Designing a nanobody against the Smr domain of MutS2

The surface that this nanobody covered had two parts lying side by side: the exposed edge of a beta strand, offering backbone hydrogen bonds, and a largely hydrophobic helix face, offering places for side chains to rest. It belonged to the Smr domain of the endonuclease MutS2 from Clostridium botulinum. Every structure and every binding outcome we will go through was predicted by computer, and none was measured at the bench.

The target sequence was: VDLRGMDAEEAIYTVDKYLDEAYLGGLGEVTIVHGKGTGVLRKTIMDMLKGHSHVKRHRLGEYGEGGTGVTVVELK

The nanobody started as: EVQLVESGGGLVQPGRSLTLSCAASGFIFINYVAGWYRQAPGKQRELVAAIAGGMMAYADSVKGRFTISRDNAKNSIYLQMNSLRPEDTALYYCAAGLRLGRPDYWGQGTQVTVSS

The two are predicted to dock like this:
């Protein structure tokens, strides 16, 4: 499912579900492509990650990772 | 009939790169959680990378070196494997399901051997 074009509530649910499944699956890193756009989706995802129980760290993408249209999440 | 067909495996030297491909028929990758698993001799099969929508996840052992991607027009997924190491030697499987880590469909596997 493409996150772009989702409202904020739908995006939070989708990302949260994927993070839970990735954590339970033993994966250590998740890359989320959300785009730059107006920044609303990016901010929504960043805010949601701050409070997420399975997230150790998060950062915007570096050059070569997709830049500020991507968030890289390290899982606990 | 669902089919997943892997390709791109081979013998390469350490430090080199390979790209694995997996083409699907009978279903559309965009509607599933798709991924790459690997199984080395004497070890359990492990999930290496998964993709769903705009989200990609990786095992710690390959992060920074492997990249999963999807081409919706070709109904295919790929695994770009850079900086290959001997411990990456394994039979690599393409897989897909509705939940991450719980595939319903598997390919036949493609062998990747990293050796001097």
């Amino acid at each position: 499912v493409d996150l772009r074009g989702m409202d904020a509530e739908e995006a939070i649910y989708t990302v949260d579900k994927y993070l839970d499944e990735a954590y339970l699956g033993g994966l250590g890193e998740v890359t989320i492509v959300h785009g730059k756009g107006t920044g609303v989706l990016r901010k929504t995802i960043m805010d949601m990650l701050k409070g997420h129980s399975h997230v150790k760290r998060h950062r915007l993408g570096e050059y070569g990772e997709g830049g500020t249209g991507v968030t890289v999440v390290e899982l606990k | 009939e669902v089919q997943l067909v892997e390709s791109g495996g081979g013998l390469v030297q350490p430090g080199r790169s390979l790209t694995l491909s997996c083409a699907a028929s009978g279903f559309i990758f965009i509607n599933y959680v798709a991924g790459w698993y690997r199984q080395a001799p004497g070890k359990q099969r492990e999930l290496v990378a998964a993709i769903a929508g705009g989200m990609m996840a990786y095992a710690d052992s390959v992060k920074g070196r492997f990249t999963i991607s999807r081409d919706n027009a070709k109904n295919s997924i790929y695994l770009q494997m850079n900086s290959l190491r001997p411990e990456d030697t394994a039979l690599y499987y393409c897989a897909a399901g509705l939940r991450l880590g719980r595939p319903d469909y598997w390919g036949q596997g493609t062998q990747v051997t990293v050796s001097s």

Residues were numbered sequentially along each chain, without an antibody numbering scheme. At the start, the binder's CDR2 ran along the target's strand, with backbone hydrogen bonds from G54 to target V1 and V33, from M56 to target T31, and from Y58 to target G28 and E29. Binder A52, M55 and A57 gathered around Y18 of the target helix, joined by L100 from CDR3, while binder R99 formed a salt bridge with target E21.

A script chose the replacements. Each mutant was built on, and compared with, the best design so far, which I will call the template.

1. The first mutant combined G53V, M55F, M56V and Y58K, and it scored below the starting design. All four lay in CDR2, where M55 had nestled among target T14, V15, Y18 and I32, and M56 and Y58 had paired with the strand. The mutant could not be placed reliably on the target. A rigid ring at binder position 55 may have fitted poorly, but any of the four could have been responsible.

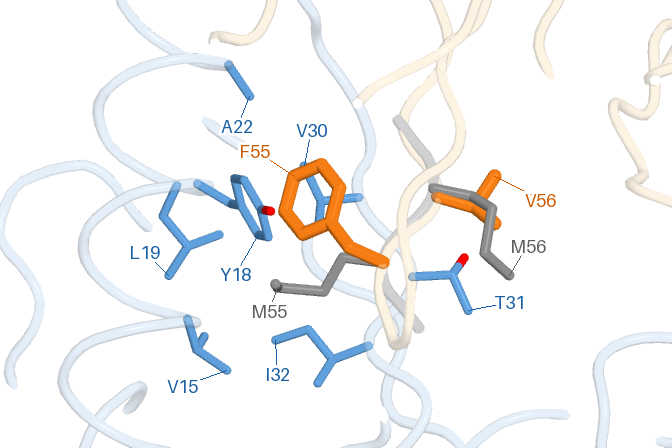
M55F and M56V, with old side chains in gray, new ones in orange, and target residues including V15, Y18 and T31 in blue. These views use one predicted model apiece and draw its polar contacts as dashes; the text follows the consensus of the predictions, so the two can differ.

2. With I51F, M55H, Y58D and L100R, predicted binding was weaker. Binder I51 had only grazed target Y18, but M55 and L100 had both packed against it, and L100 also against target E21, A22 and L27. No dependable pose emerged. Putting polar side chains at two greasy contacts was a plausible cost, though neither replacement was isolated.

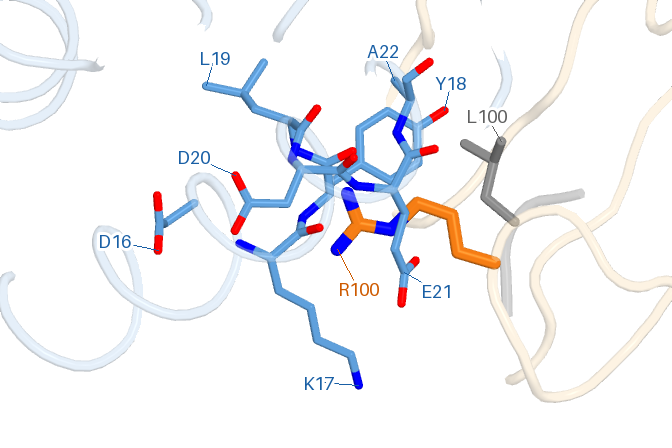
L100R laid onto the template's pose, near target Y18, E21 and A22.

3. Y58K alone scored about level with the starting design, which remained the template. The lysine kept the tyrosine's hydrogen bonds to target G28 and E29, understandably, since they ran from backbone to backbone. Framework residue K63 of the binder also gained a salt bridge to target E74, without any clear overall benefit.

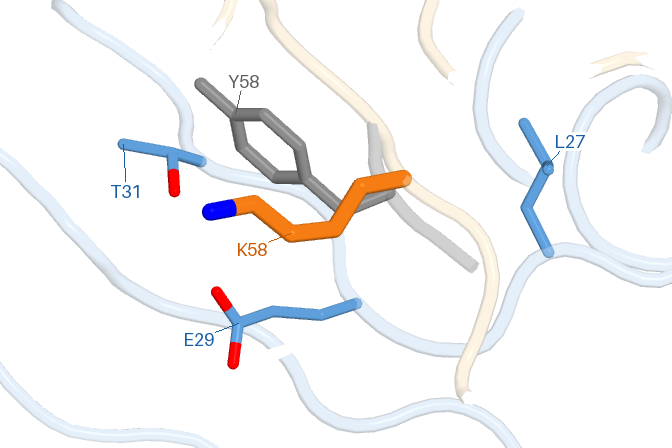
Y58K beside target L27, E29 and T31.

4. Next came N31D and G53K, and this mutant was predicted to bind better. Binder position 31, in CDR1, had no steady contact before or after. In CDR2, G53 had merely brushed target V1 and D2, whereas the lysine lay against target M6. Lysine's long hydrocarbon stem can pack well on methionine, which suggested an explanation, although the two replacements were not separated. Both were carried forward in the new template.

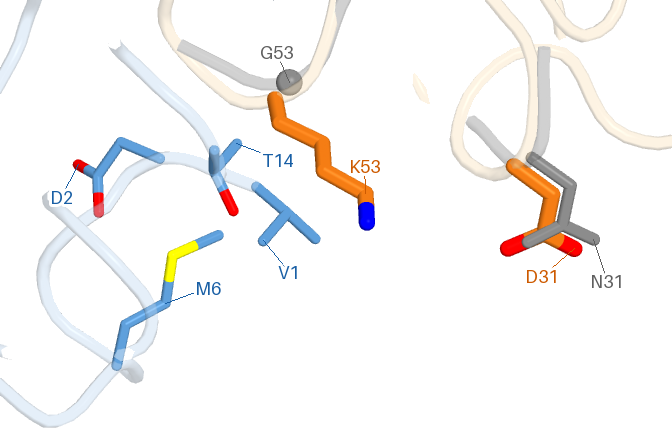
G53K and N31D, with target V1, D2, M6 and T14.

5. Y58F, which removed just a hydroxyl group, scored below the new template. The tyrosine had bonded through its backbone to target G28 and E29, and the mutant had no trustworthy pose. Phenylalanine could in principle have made the same bonds, as lysine had, so the contacts did not explain this result.

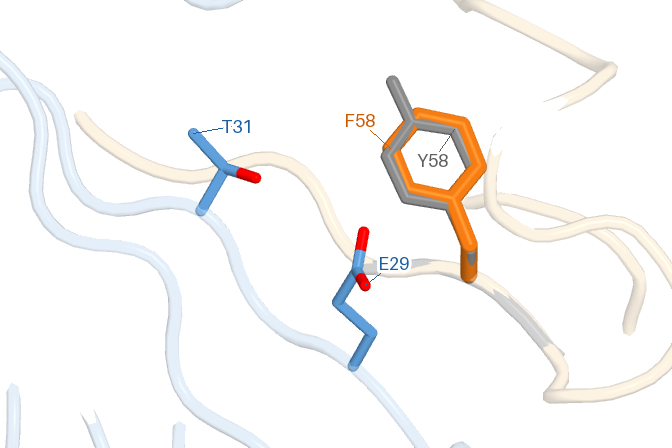
Y58F next to target E29 and T31.

6. When M55Y was paired with M56L, predicted binding became far weaker. Binder M55 had reached between the target's helix and strand, and M56 had rested on target T31. The new arrangement was uncertain. Tyrosine may have been too bulky for that groove, or branched leucine may have sat less comfortably on the strand.

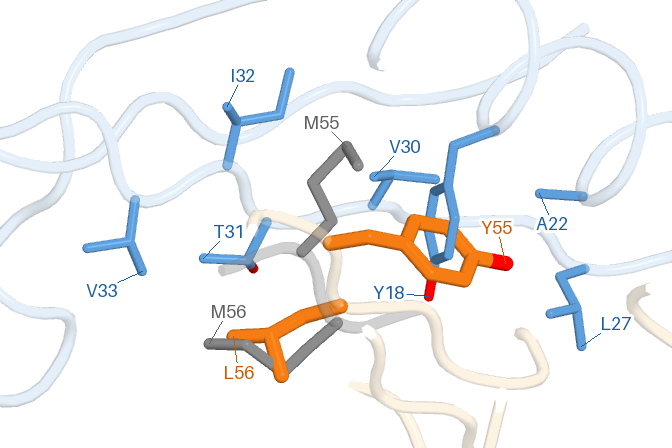
M55Y and M56L superimposed on the template's pose, with target Y18, T31, I32 and V33.

7. The mutant carrying M55L and A59V was predicted to bind far worse. Binder A59 had made only glancing contact with target L27 and G28, while M55 had occupied the groove by target V15 and I32. Neither new side chain could be located with confidence. Both were hydrophobic, so greasiness alone was apparently not enough, and shape probably mattered at one site or both.

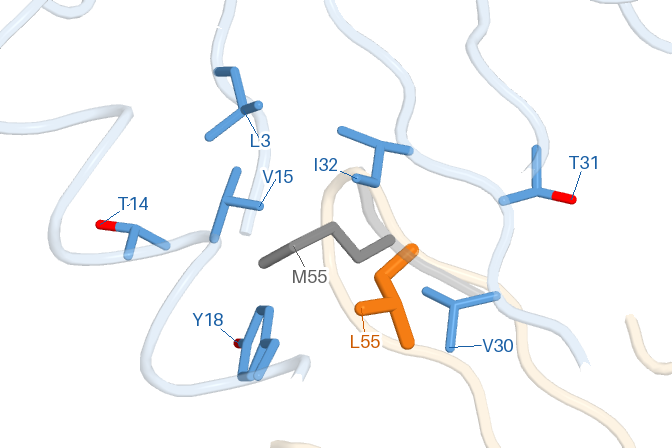
M55L among target L3, T14, V15, Y18 and I32.

8. Y58W together with R99Y scored far below the template. By this stage binder R99 was only just reaching target E21, and Y58 still paired with the strand. The mutant added two large aromatic groups and removed a positive charge near a glutamate, but without a reliable structure those effects could not be told apart.

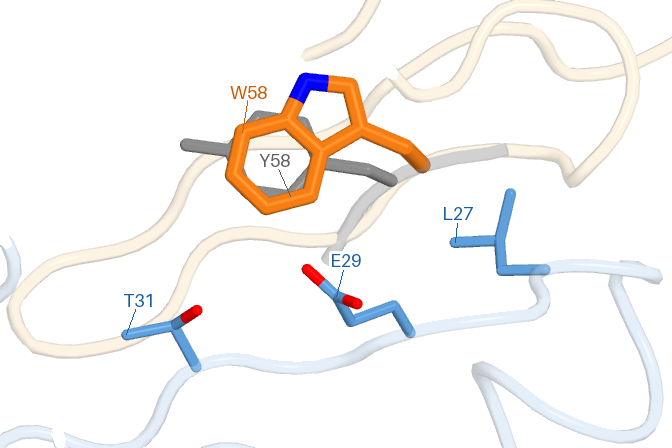
Y58W alongside target L27, E29 and T31.

9. For G54W with M56K, predicted binding was much weaker. Both binder positions had belonged to the strand pairing, G54 with target V33 and M56 with target T31, and the mutant found no convincing placement. Glycine allows tight approaches and unusual backbone angles, so tryptophan may have disturbed the pairing, though the lysine could also have contributed.

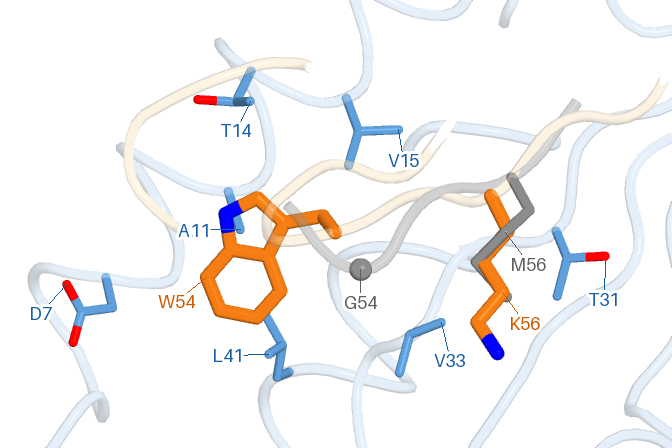
G54W and M56K, with target T14, V15, T31 and V33.

10. K53G and A57F gave a mutant that scored far below the template. The first took away the side chain that had touched target M6. The second put a large ring where a methyl group had fitted against target Y18, L27 and V30. The pose was unresolved, leaving lost packing and crowding as two reasonable suspects.

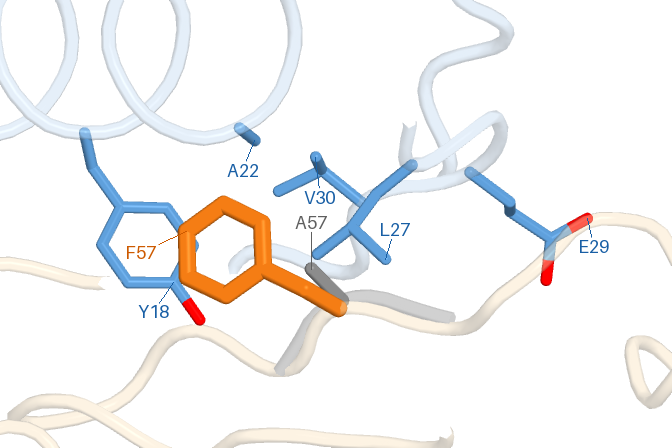
A57F overlaid on the template's pose, among target Y18, A22, L27 and V30.

11. A mutant with A57Y, Y58N, A59M and L100H was predicted to bind much worse. Binder Y58 and A59 had sat near target G28, while A57 and L100 had shared target Y18 and L27. No firm pose was obtained. Enlarging one of that pair and making the other more polar may have spoiled their common patch.

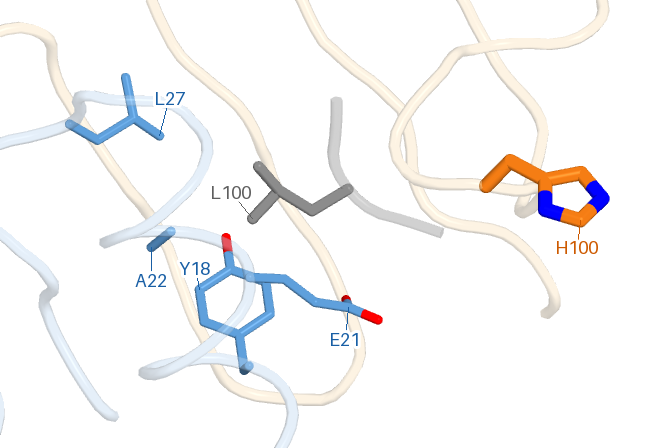
L100H set onto the template's pose, facing target Y18, E21, A22 and L27.

12. Combining I51M, M56L, A57Y and R99Y made predicted binding far weaker. Binder I51 and R99 had been marginal contacts, whereas M56 had packed on target T31 and A57 beside target Y18. The complex could not be modelled with confidence. An aromatic ring at binder position 57 was again a candidate cause, and again it came in company.

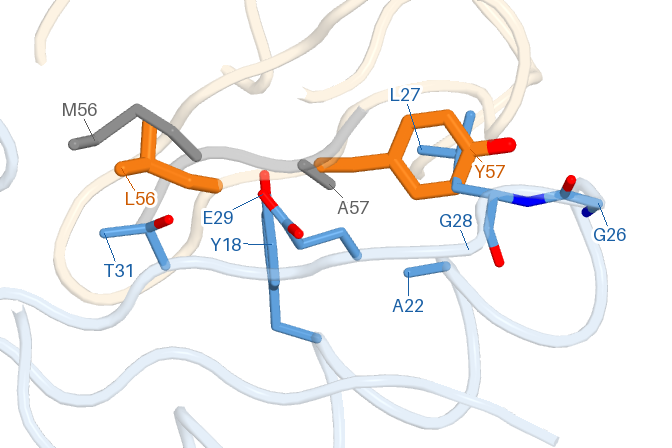
A57Y and M56L laid over the template's pose, with target Y18, A22, L27 and T31.

13. L100H, now on its own, scored far below the template. The leucine had covered target Y18, E21, A22 and L27 and made a backbone hydrogen bond to E21, while the histidine mutant had no secure placement. Here one replacement was sufficient for the loss. I would infer that this mostly nonpolar patch suited an aliphatic side chain better than a flat, polar ring.

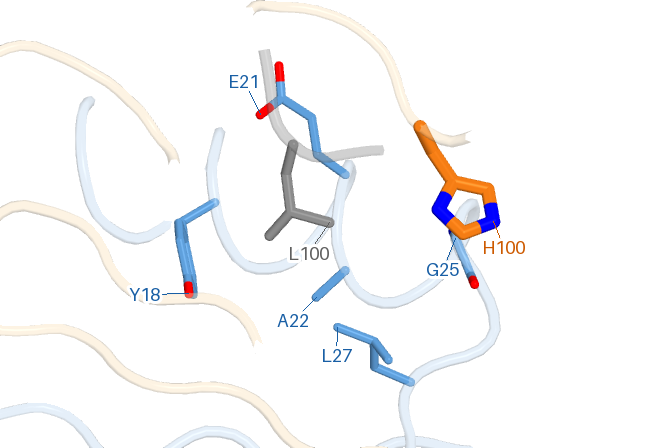
L100H placed on the template's pose, near target Y18, E21, A22, G25 and L27.

14. A57F by itself was predicted to bind far worse. Alanine had tucked against target Y18, L27 and V30, and no credible pose was found with phenylalanine. The site probably could not accommodate a broad, rigid ring, a reading consistent with the earlier mutants that had phenylalanine or tyrosine there.

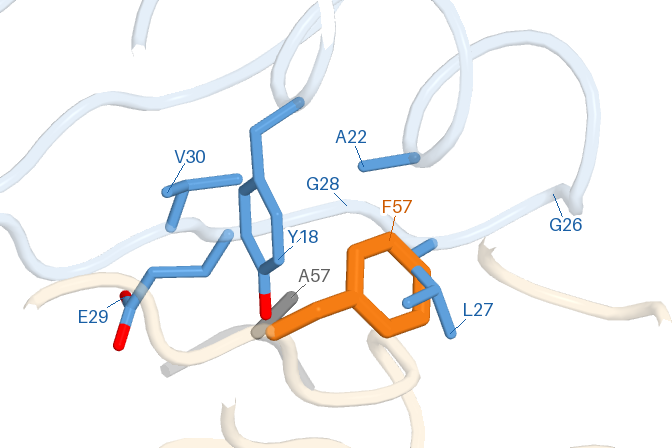
A57F mapped onto the template's pose, beside target Y18, A22, L27 and V30.

15. With I30N, A52V, A57V and R99Q, the mutant scored far below the template. Binder I30, in CDR1, had packed on target V1, both alanines had touched target Y18, and R99 had skimmed target E21. The new contacts were uncertain. Valine branches close to the backbone and might have crowded either alanine site, but losing the hydrophobic isoleucine might equally have mattered.

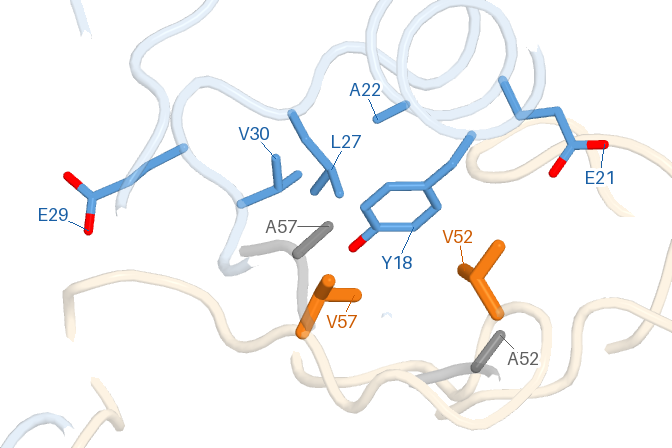
A57V and A52V, with target Y18, A22, L27 and V30.

16. The single replacement A57M made predicted binding far stronger. Methionine kept alanine's contacts with target Y18 and V30, and reached target A22 in place of L27. Its flexible, unbranched chain presumably filled space between helix and strand that a ring could not enter. The surroundings shifted too. Binder V33 now packed on target Y18, and binder K53 gained a backbone hydrogen bond with target L3 and packing on target T14. Meanwhile target Y18 lost its hydrogen bonds to the backbones of binder A50 and M55, and its contact with binder L100. This mutant became the template.

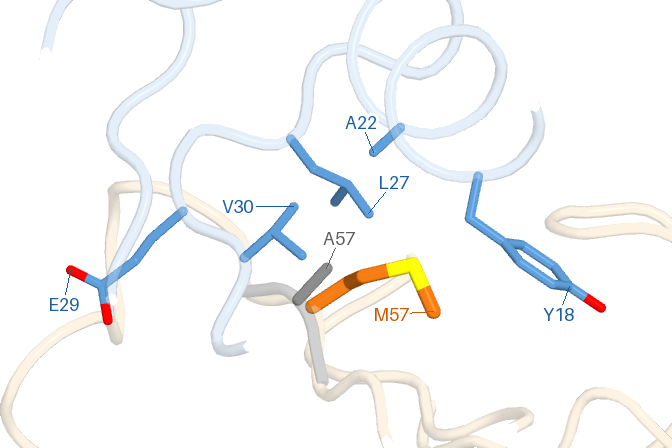
A57M among target Y18, A22, L27, E29 and V30.

17. On that template, G54K and M56Q were predicted to make binding much worse. Binder G54 had bonded to the backbone of target V33, and M56 had paired with target T31 while lying across both of those residues. The mutant lacked a well-defined pose. As in mutant 9, the glycine was lost just as the methionine became polar, and either could have unsettled the pairing.

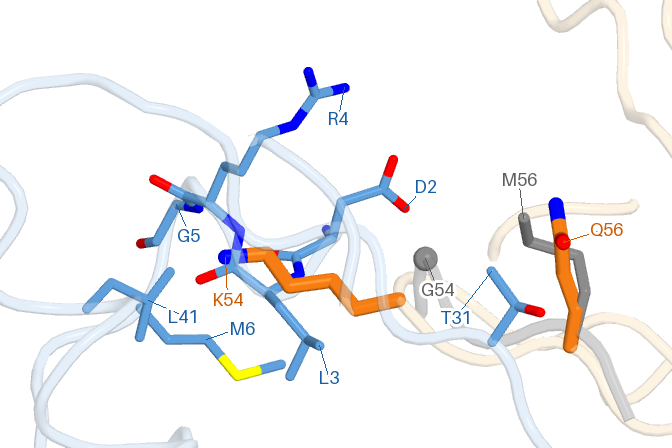
G54K and M56Q laid onto the template's pose, near target D2, L3, M6 and T31.

18. G54L with A59S also scored far below the template. No reliable pose was available, but this time binder M56 was retained, and A59 had only lightly touched target L27 and G28. That strengthened the suspicion that the pairing with target V33 needed glycine, although the serine could not be cleared.

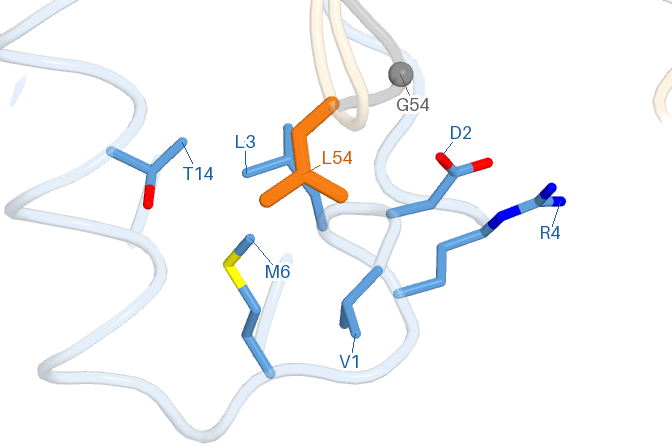
G54L superimposed on the template's pose, with target V1, D2, L3 and M6.

19. A52V, M55I, L98E and G101L came together, and the mutant scored above the template. Binder V52 kept the contact with target Y18. I55 stayed on target L3, V15 and Y18, gaining T14 and giving up V30 and I32. In CDR3, where neither old residue had made steady contact, E98 just brushed target Y18 and L101 settled on target L24 and G25. Binder K53 lost its packing on target T14 and Y18, and binder L100 its packing on target A22. The added hydrophobic contact from L101 may have helped, but no replacement could be credited alone. All four were kept.

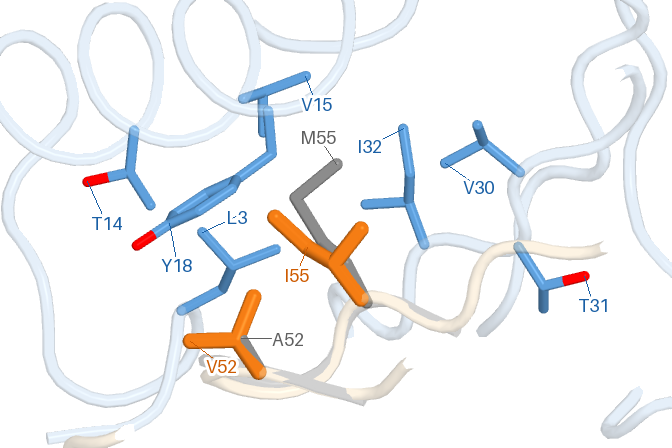
M55I and A52V, with target L3, T14, V15, Y18, V30 and I32.

Mutant 19 was the best design overall. It carried N31D, A52V, G53K, M55I, A57M, L98E and G101L, had a confidently modelled interface, and was predicted to bind far better than the starting nanobody.

Its sequence was: EVQLVESGGGLVQPGRSLTLSCAASGFIFIDYVAGWYRQAPGKQRELVAAIVKGIMMYADSVKGRFTISRDNAKNSIYLQMNSLRPEDTALYYCAAGERLLRPDYWGQGTQVTVSS

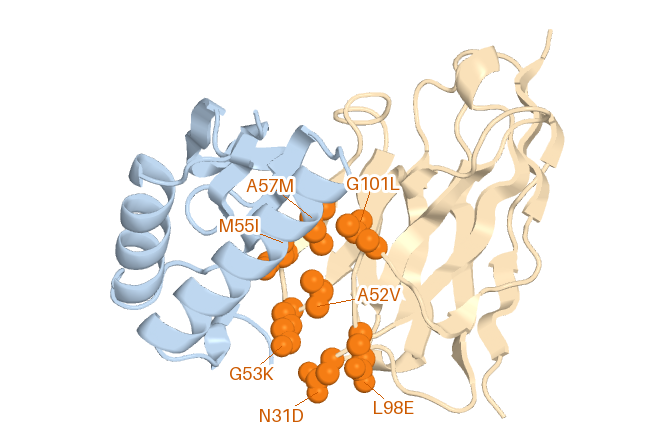
The whole final complex, with the target in pale blue, the binder in pale orange, and side chains that differ from the start as orange spheres.

So what did this target want from a binder? The predictions favored, first, a CDR2 that paired with it backbone to backbone, through binder K53 to target L3, G54 to target V33, M56 to target T31, and Y58 to target G28 and E29. Glycine at binder position 54 and methionine at 56 were the safest choices, since every mutant that changed either scored lower, although always with other replacements present. Position 58 accepted tyrosine or, in the starting design, lysine.

Second, they favored hydrophobic side chains of suitable shape along the helix. The clearest evidence was for flexible methionine at binder position 57, against target A22 and V30, and for leucine over histidine at 100, beside target E21. With support only from combined replacements, they also favored binder K53 on target M6, V52 and I55 around target Y18, and L101 on target L24 and G25. The binder's framework completed the interface, with L47 on target L27, K63 on target E29, and R70 in a salt bridge with target D2.

The replacements to avoid, each predicted to weaken binding on its own, were A57F, L100H and, less severely, Y58F. Aromatic rings at binder position 55 and tyrosine at 57 appeared only in lower-scoring combinations and deserved caution. Between this target's helix and strand, the predictions favored nonaromatic, hydrophobic side chains that filled the space while leaving the backbone pairing intact.